# Reshaping a nanobody against thioredoxin

Target, thioredoxin: MATIDVTEENFEQTVTSEGITLVDAWADWCGPCKRFAPVYEKASEEHTDATFAKLDTEANQGLASALEIQSIPTLMIFRDGILVFREAGALPPAALEDLLKQVKDLDMAEVRRQVEEQNAQQA

Starting nanobody, numbered sequentially along the chain: QLQLVESGGGLVQAGGSLRLSCTASGSIGSAGWFRQGPGKEREFVAYIISSTGSTYYADSVKGRFTISRDNAKNTLYLQMNSLKSEDTAVYYCAALVVTSPGVRYVWGKGTRVTVSS

In silico complex, binder last:
Amino acid sequence: MATIDVTEENFEQTVTSEGITLVDAWADWCGPCKRFAPVYEKASEEHTDATFAKLDTEANQGLASALEIQSIPTLMIFRDGILVFREAGALPPAALEDLLKQVKDLDMAEVRRQVEEQNAQQA
Amino acid sequence: QLQLVESGGGLVQAGGSLRLSCTASGSIGSAGWFRQGPGKEREFVAYIISSTGSTYYADSVKGRFTISRDNAKNTLYLQMNSLKSEDTAVYYCAALVVTSPGVRYVWGKGTRVTVSS
């Protein structure tokens, strides 16, 4: 109930917001997605300080392609607009809770420094 | 780079026991075991939270499997008792690590367990 839907229209605004935003990329035909959905929904009700977004990859095929989503479910986590976690596959509840704790404990000054270093290496 | 290496897999008869090890090249945080059987998707088996030591198990293995760790050896274990043919799979360990940038799971390459009847 506490999840929101993202589309091409609101995706950028949603994931660039201050704080923690999760994105669960899913589709109706995906069995593992359906098993993960209640885990994700329960977490959204327990972690009201974060935004839990869902991306229906069938309804948003252009966005899914632009994000290079090649398997589902895919979980992405952004903190302060920076992608800090991306993995395909469903997580059990304890692992998702632990992951959120780790994301909340990230040293964002260090994360920003690392991102700047990676950008410089690619330039 | 953190590396995880599983060992201890092999052929075992139903009802038997096997102990898997996962040795890390450095300190690991929360970690767990997953498995992928023939023609199936990878599934959760067991997980241990580094900060609390709490353990969690898939329903299919509760009472038969025990996850543990030895911090001095950077090693995660899976004790598997009362093995069944449906436990046949490649077993992977995974650990949650802070990496550049952010957080990710590091996965081992797997160790094969075959349970014969």

Every structure and effect described here comes from computational prediction, not measurement.

## Round 1

Q: What happens when the binder takes on two aromatic rings, L96W and V103Y?

A: The modelled interface deteriorates. Binder Leu96 rests against target Asp98, Leu99 and Gln102, while binder Val103 meets target Leu99, Gln102 and Leu106. The rings may crowd this largely helical surface, but the variant cannot be placed reliably.

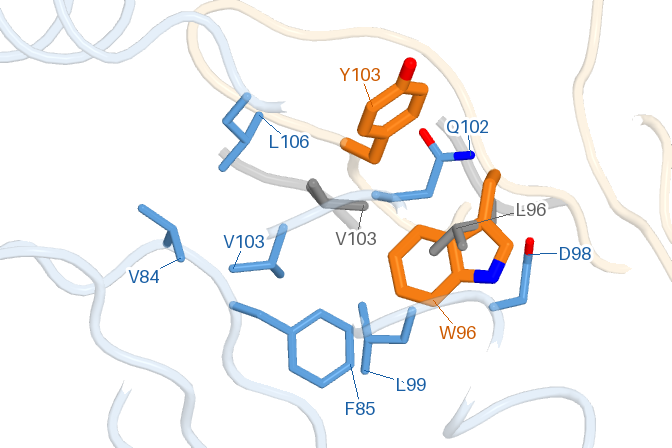
V103Y and L96W laid onto the earlier pose near target Val84, Leu99 and Gln102, with old side chains gray, new ones orange and target residues blue. The close-ups each come from a single predicted structure, whose polar contacts are dashed; some don't hold up in repeat predictions, and the text doesn't count them.

## Round 2

Q: How does the polar pair L96N and G102K fare?

A: It comes out behind the starting design in the prediction, with no dependable pose. Asparagine may forfeit leucine's nonpolar contact with target Leu99, while lysine adds bulk where glycine only skims target Val84, Leu106 and Val111. Either could be responsible.

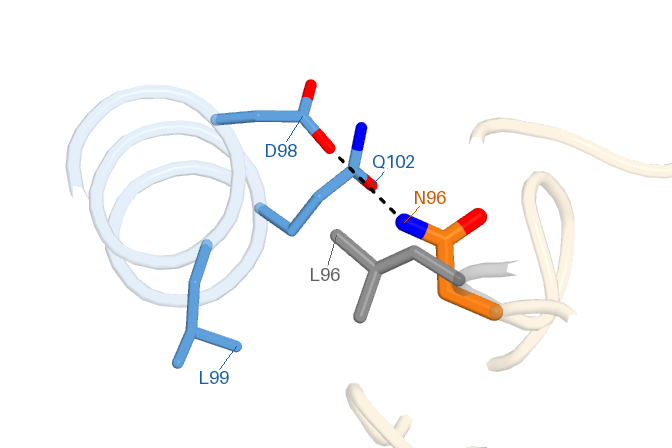
L96N beside target Asp98, Leu99 and Gln102.

## Round 3

Q: What do S100L and V103L do in the binder's third antigen-binding loop?

A: Together they are predicted to strengthen binding, and both enter the baseline. Binder Leu100 leans on target Gln114, which serine hardly reached. Binder Leu103 keeps the backbone hydrogen bond to target Val84 and trades contact with target Leu99 for the target's own Val103. Longer nonpolar side chains plausibly fill these spaces better.

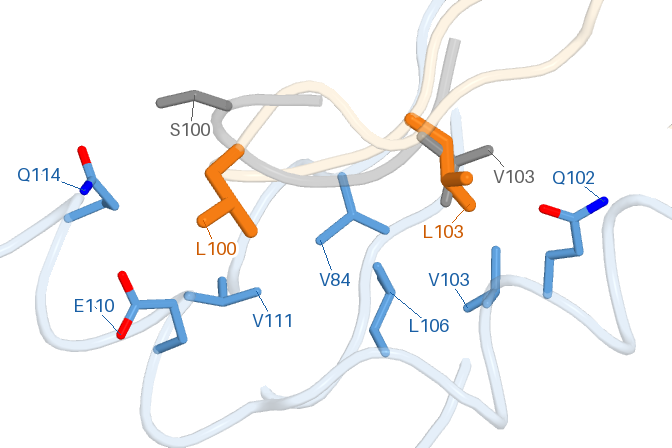
V103L and S100L with target Val84, Val103, Leu106 and Gln114.

## Round 4

Q: What follows from Y105P, further along that loop?

A: It is predicted to be severely damaging. Binder Tyr105 lies against target Phe85, Glu87 and Leu91 and makes a backbone hydrogen bond to Glu87. Proline has neither an aromatic ring nor a backbone NH, which may explain why no trustworthy pose emerges.

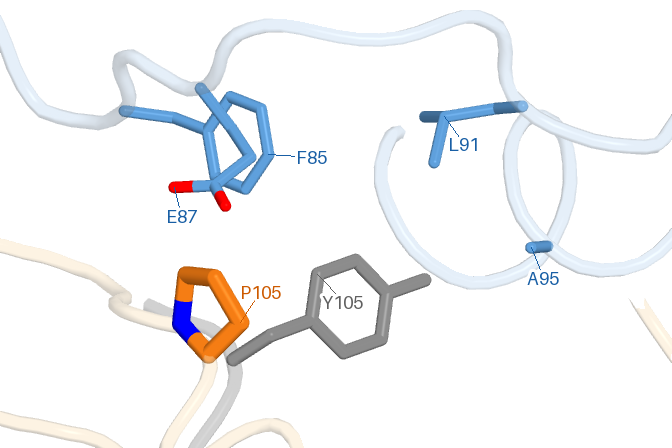
Y105P near target Phe85, Glu87 and Leu91.

## Round 5

Q: What is the effect of adding two charges, I49E and L100R?

A: The modelled interface improves, and both are carried forward. Binder Glu49 still touches target Asp98 and gains a salt bridge to target Lys101. Binder Arg100 keeps contact with target Gln114, adding a salt bridge to Glu117 and a backbone hydrogen bond to Gln118. Binder Ser30 also gains a hydrogen bond to target Gln102. These pairings seem to outweigh the nearby like charges, target Asp98 for the glutamate and target Arg113 for the arginine.

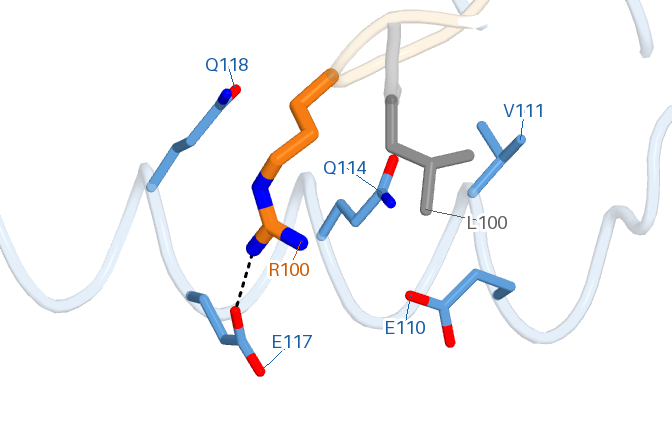
L100R beside target Gln114, Glu117 and Gln118.

## Round 6

Q: What if G102Y and L103A shift bulk one position along the loop?

A: The variant falls far behind in the prediction. Binder Tyr102 spreads over target residues Leu83 to Arg86. Binder Ala103 makes backbone hydrogen bonds with target Val84 and Arg86 but gives up leucine's contacts with target Gln102, Val103 and Leu106. Binder Pro101 also leaves target Val115. Contact gained along the strand apparently cannot replace that lost around the helices.

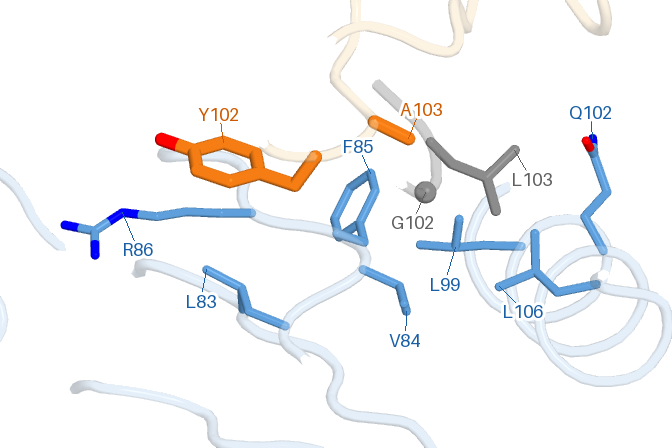
L103A and G102Y with target Val84, Arg86, Gln102 and Leu106.

## Round 7

Q: How does P101I compare with the baseline?

A: It comes out ahead in the prediction and is kept. Proline touches target Val115, whereas isoleucine covers both Gln114 and Val115. Binder Arg100 gains a hydrogen bond to target Gln114, and binder Leu103 reaches target Leu99. Removing proline's backbone constraint may let the loop settle more snugly.

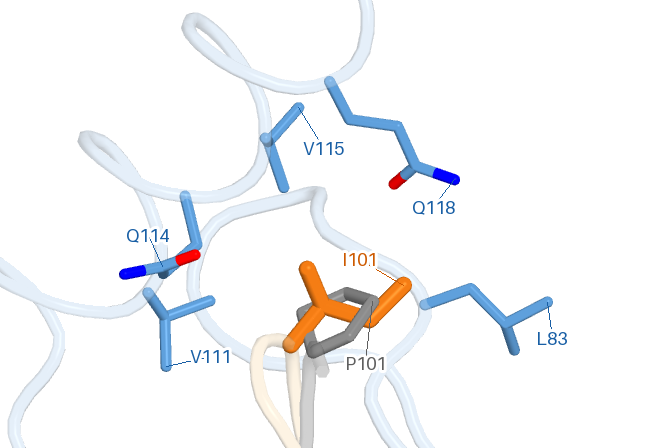
P101I beside target Gln114 and Val115.

## Round 8

Q: What comes of combining S51T with R104Y?

A: Predicted binding weakens sharply. Binder Ser51 hydrogen-bonds to target Lys101, but threonine finds no lasting partner. Binder Arg104 grazes target Phe85 and Glu87, and tyrosine grazes only Phe85. Binder Ile101 also loses target Val115, and binder Tyr105 its backbone bond to target Glu87, suggesting a shifted loop. This round alone cannot apportion the blame.

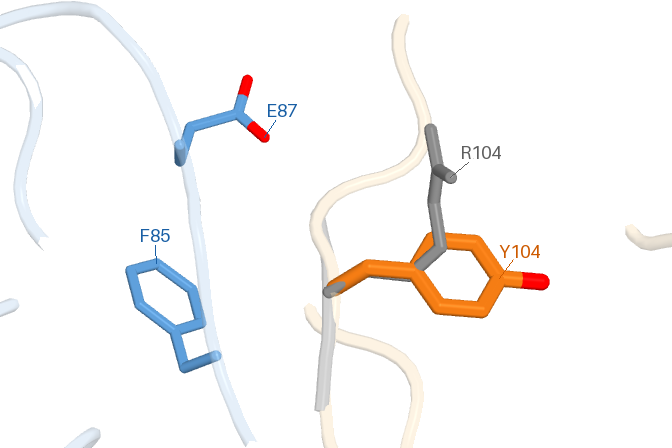
R104Y next to target Phe85 and Glu87.

## Round 9

Q: What does L103V, a return to the starting residue, do now?

A: The modelled interface deteriorates markedly. Valine retains the backbone bond to target Val84 and touches the same target residues, Leu99, Gln102, Val103 and Leu106, so its own contacts do not explain the drop. Elsewhere, hydrogen bonds from binder Ser30 to target Gln102 and binder Arg100 to target Gln114 disappear. Leucine's extra reach may help seat the binder.

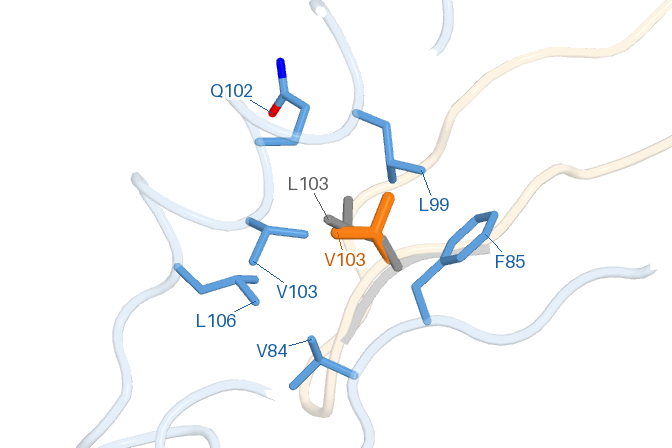
L103V among target Leu99, Gln102, Val103 and Leu106.

## Round 10

Q: What happens when Y47V and Y56R replace two binder tyrosines?

A: The pair is predicted to impair binding greatly, and the binder's placement becomes uncertain. In the baseline, Tyr47 covers target Ala95 and hydrogen-bonds to target Asp98, while Tyr56 covers target Ala94. Broad rings probably suit this alanine patch better than a short branch or a flexible charge.

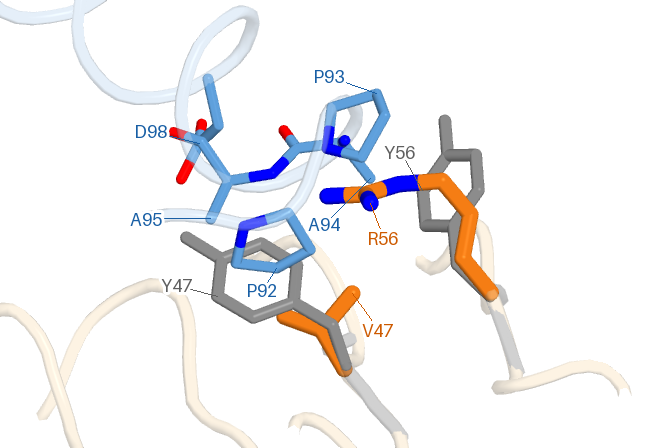
Y47V and Y56R laid onto the earlier pose by target Ala94, Ala95 and Asp98.

## Round 11

Q: What about relocating an arginine through S30R and R104T?

A: This is predicted to be highly damaging and yields no reliable pose. Binder Ser30 hydrogen-bonds to target Asp98 and Gln102, in a space that arginine may overfill. Threonine at binder position 104 removes a positive charge near target Glu87, which could also matter.

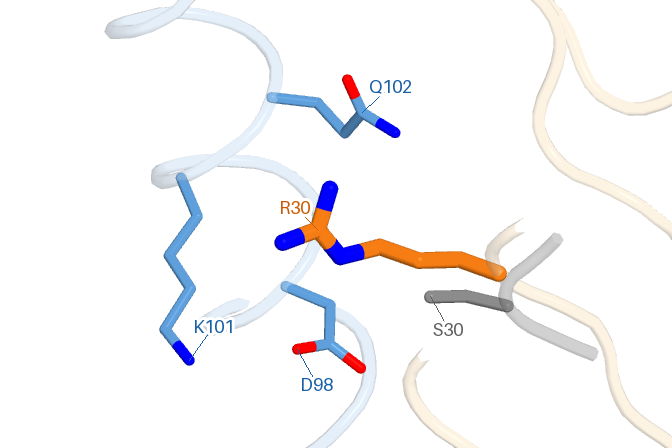
S30R near target Asp98, Lys101 and Gln102.

## Round 12

Q: How does R104Y behave by itself?

A: The prediction puts it far behind the baseline. As in round 8, binder Ile101 loses target Val115 and binder Tyr105 loses its backbone bond to target Glu87. A new hydrogen bond from binder Trp107 to that glutamate does not compensate. Despite its light contact, Arg104 may support the loop's shape or complement the glutamate's charge.

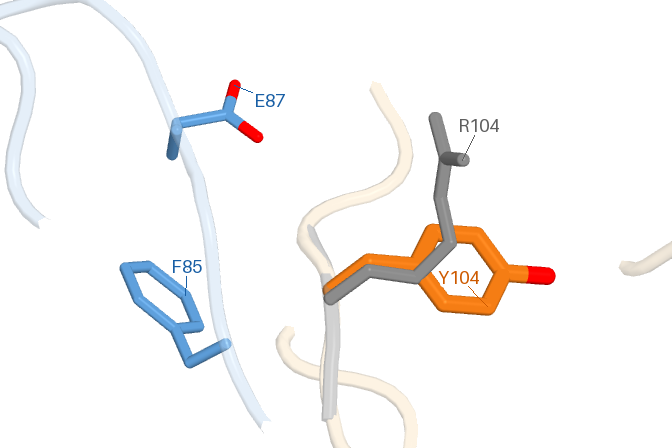
R104Y with target Phe85 and Glu87.

## Round 13

Q: Where do R100Q and L103F take the design?

A: The modelled interface deteriorates substantially. Binder Gln100 hydrogen-bonds to target Gln118 but lacks arginine's salt bridge to target Glu117. Phenylalanine keeps leucine's partners, yet binder Ser30 and Leu96 lose their contacts with target Gln102. Both the missing charge and a ring that displaces its neighbours are possible causes.

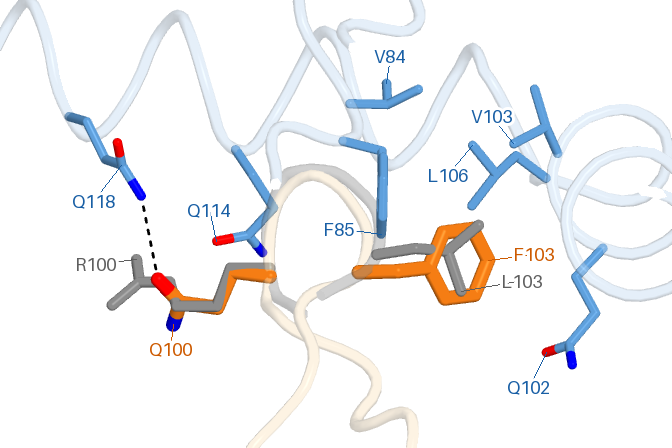
L103F and R100Q with target Gln102, Leu106, Gln114 and Gln118.

## Round 14

Q: What do the conservative substitutions E49D and V98L bring?

A: They are predicted to weaken binding. Binder Asp49 stays near the negative target Asp98 but loses the salt bridge to target Lys101, presumably because it is one carbon shorter. Binder position 98 remains marginal to the interface with either residue. Further away, the salt bridge from binder Glu41 to target Arg35 is also lost.

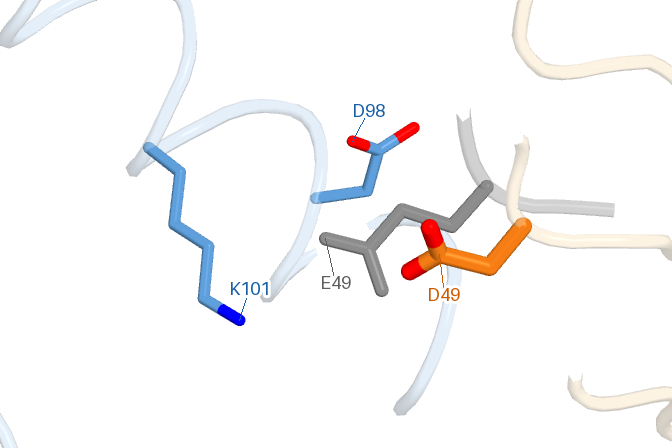
E49D beside target Asp98 and Lys101.

## Round 15

Q: What results from giving the loop's glycine a side chain with G102R?

A: Predicted binding suffers badly. Arginine presses against target Val84, which glycine only brushes, but binder Arg100 no longer nestles against target Gln114. The lysine and tyrosine variants also fell behind, albeit with second substitutions, so the loop may need glycine's small size or flexibility.

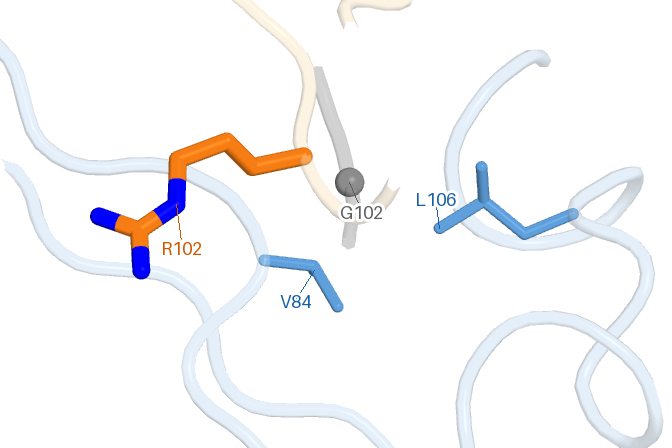
G102R near target Val84 and Leu106.

## Round 16

Q: And if I101W accompanies G102R?

A: The pair lands far behind in the prediction. Binder Trp101 adds target Ile82 and Val111 to isoleucine's partners, and binder Arg102 engages target Leu83 and Val84. Binder Arg100, however, loses both its packing and its hydrogen bond with target Gln114. The added contacts may come at the expense of the loop's fit.

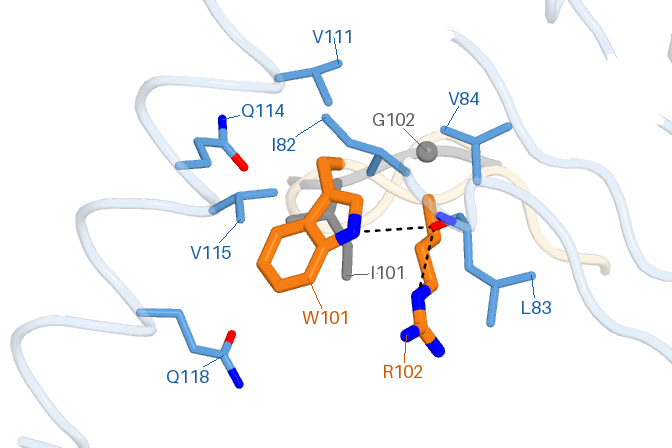
I101W and G102R with target Ile82, Val84, Gln114 and Val115.

## What thioredoxin wants from a binder

The best design carries I49E, S100R, P101I and V103L, and comes out far ahead of the start in the prediction, with a confidently modelled interface.

Its sequence: QLQLVESGGGLVQAGGSLRLSCTASGSIGSAGWFRQGPGKEREFVAYIESSTGSTYYADSVKGRFTISRDNAKNTLYLQMNSLKSEDTAVYYCAALVVTRIGLRYVWGKGTRVTVSS

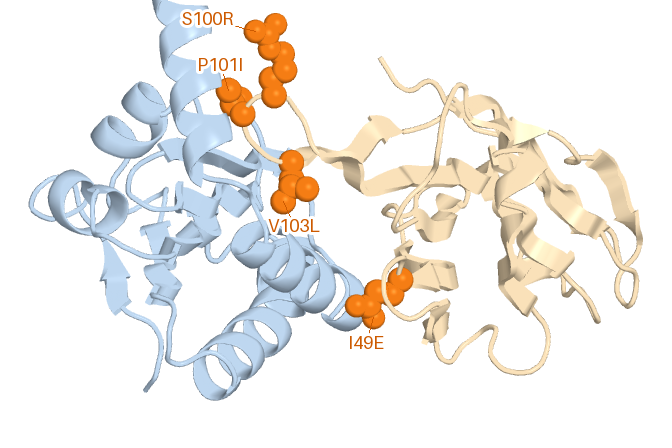
The final complex, with the target pale blue, the binder pale orange and side chains that differ from the start as orange spheres.

The predictions favor a binder loop that bonds through its backbone to the target strand at Val84 and Glu87 while laying nonpolar side chains against the nearby helices. Single substitutions support leucine at binder position 103, isoleucine at 101, glycine at 102, arginine at 104 and tyrosine over proline at 105.

Evidence for the other binder positions comes from paired substitutions and is less certain. It favors long charged side chains, with Glu49 reaching target Lys101 and Arg100 reaching target Glu117. It also favors keeping small hydrogen-bonding serines at 30 and 51, leucine at 96, and tyrosines at 47 and 56 over the target's alanine patch.

The predictions argue against bulk at binder position 102, shorter or aromatic residues at 103, tyrosine at 104 and proline at 105. They also disfavor loop substitutions that win new contacts while dislodging their neighbours from target Gln102, Gln114 or Val115.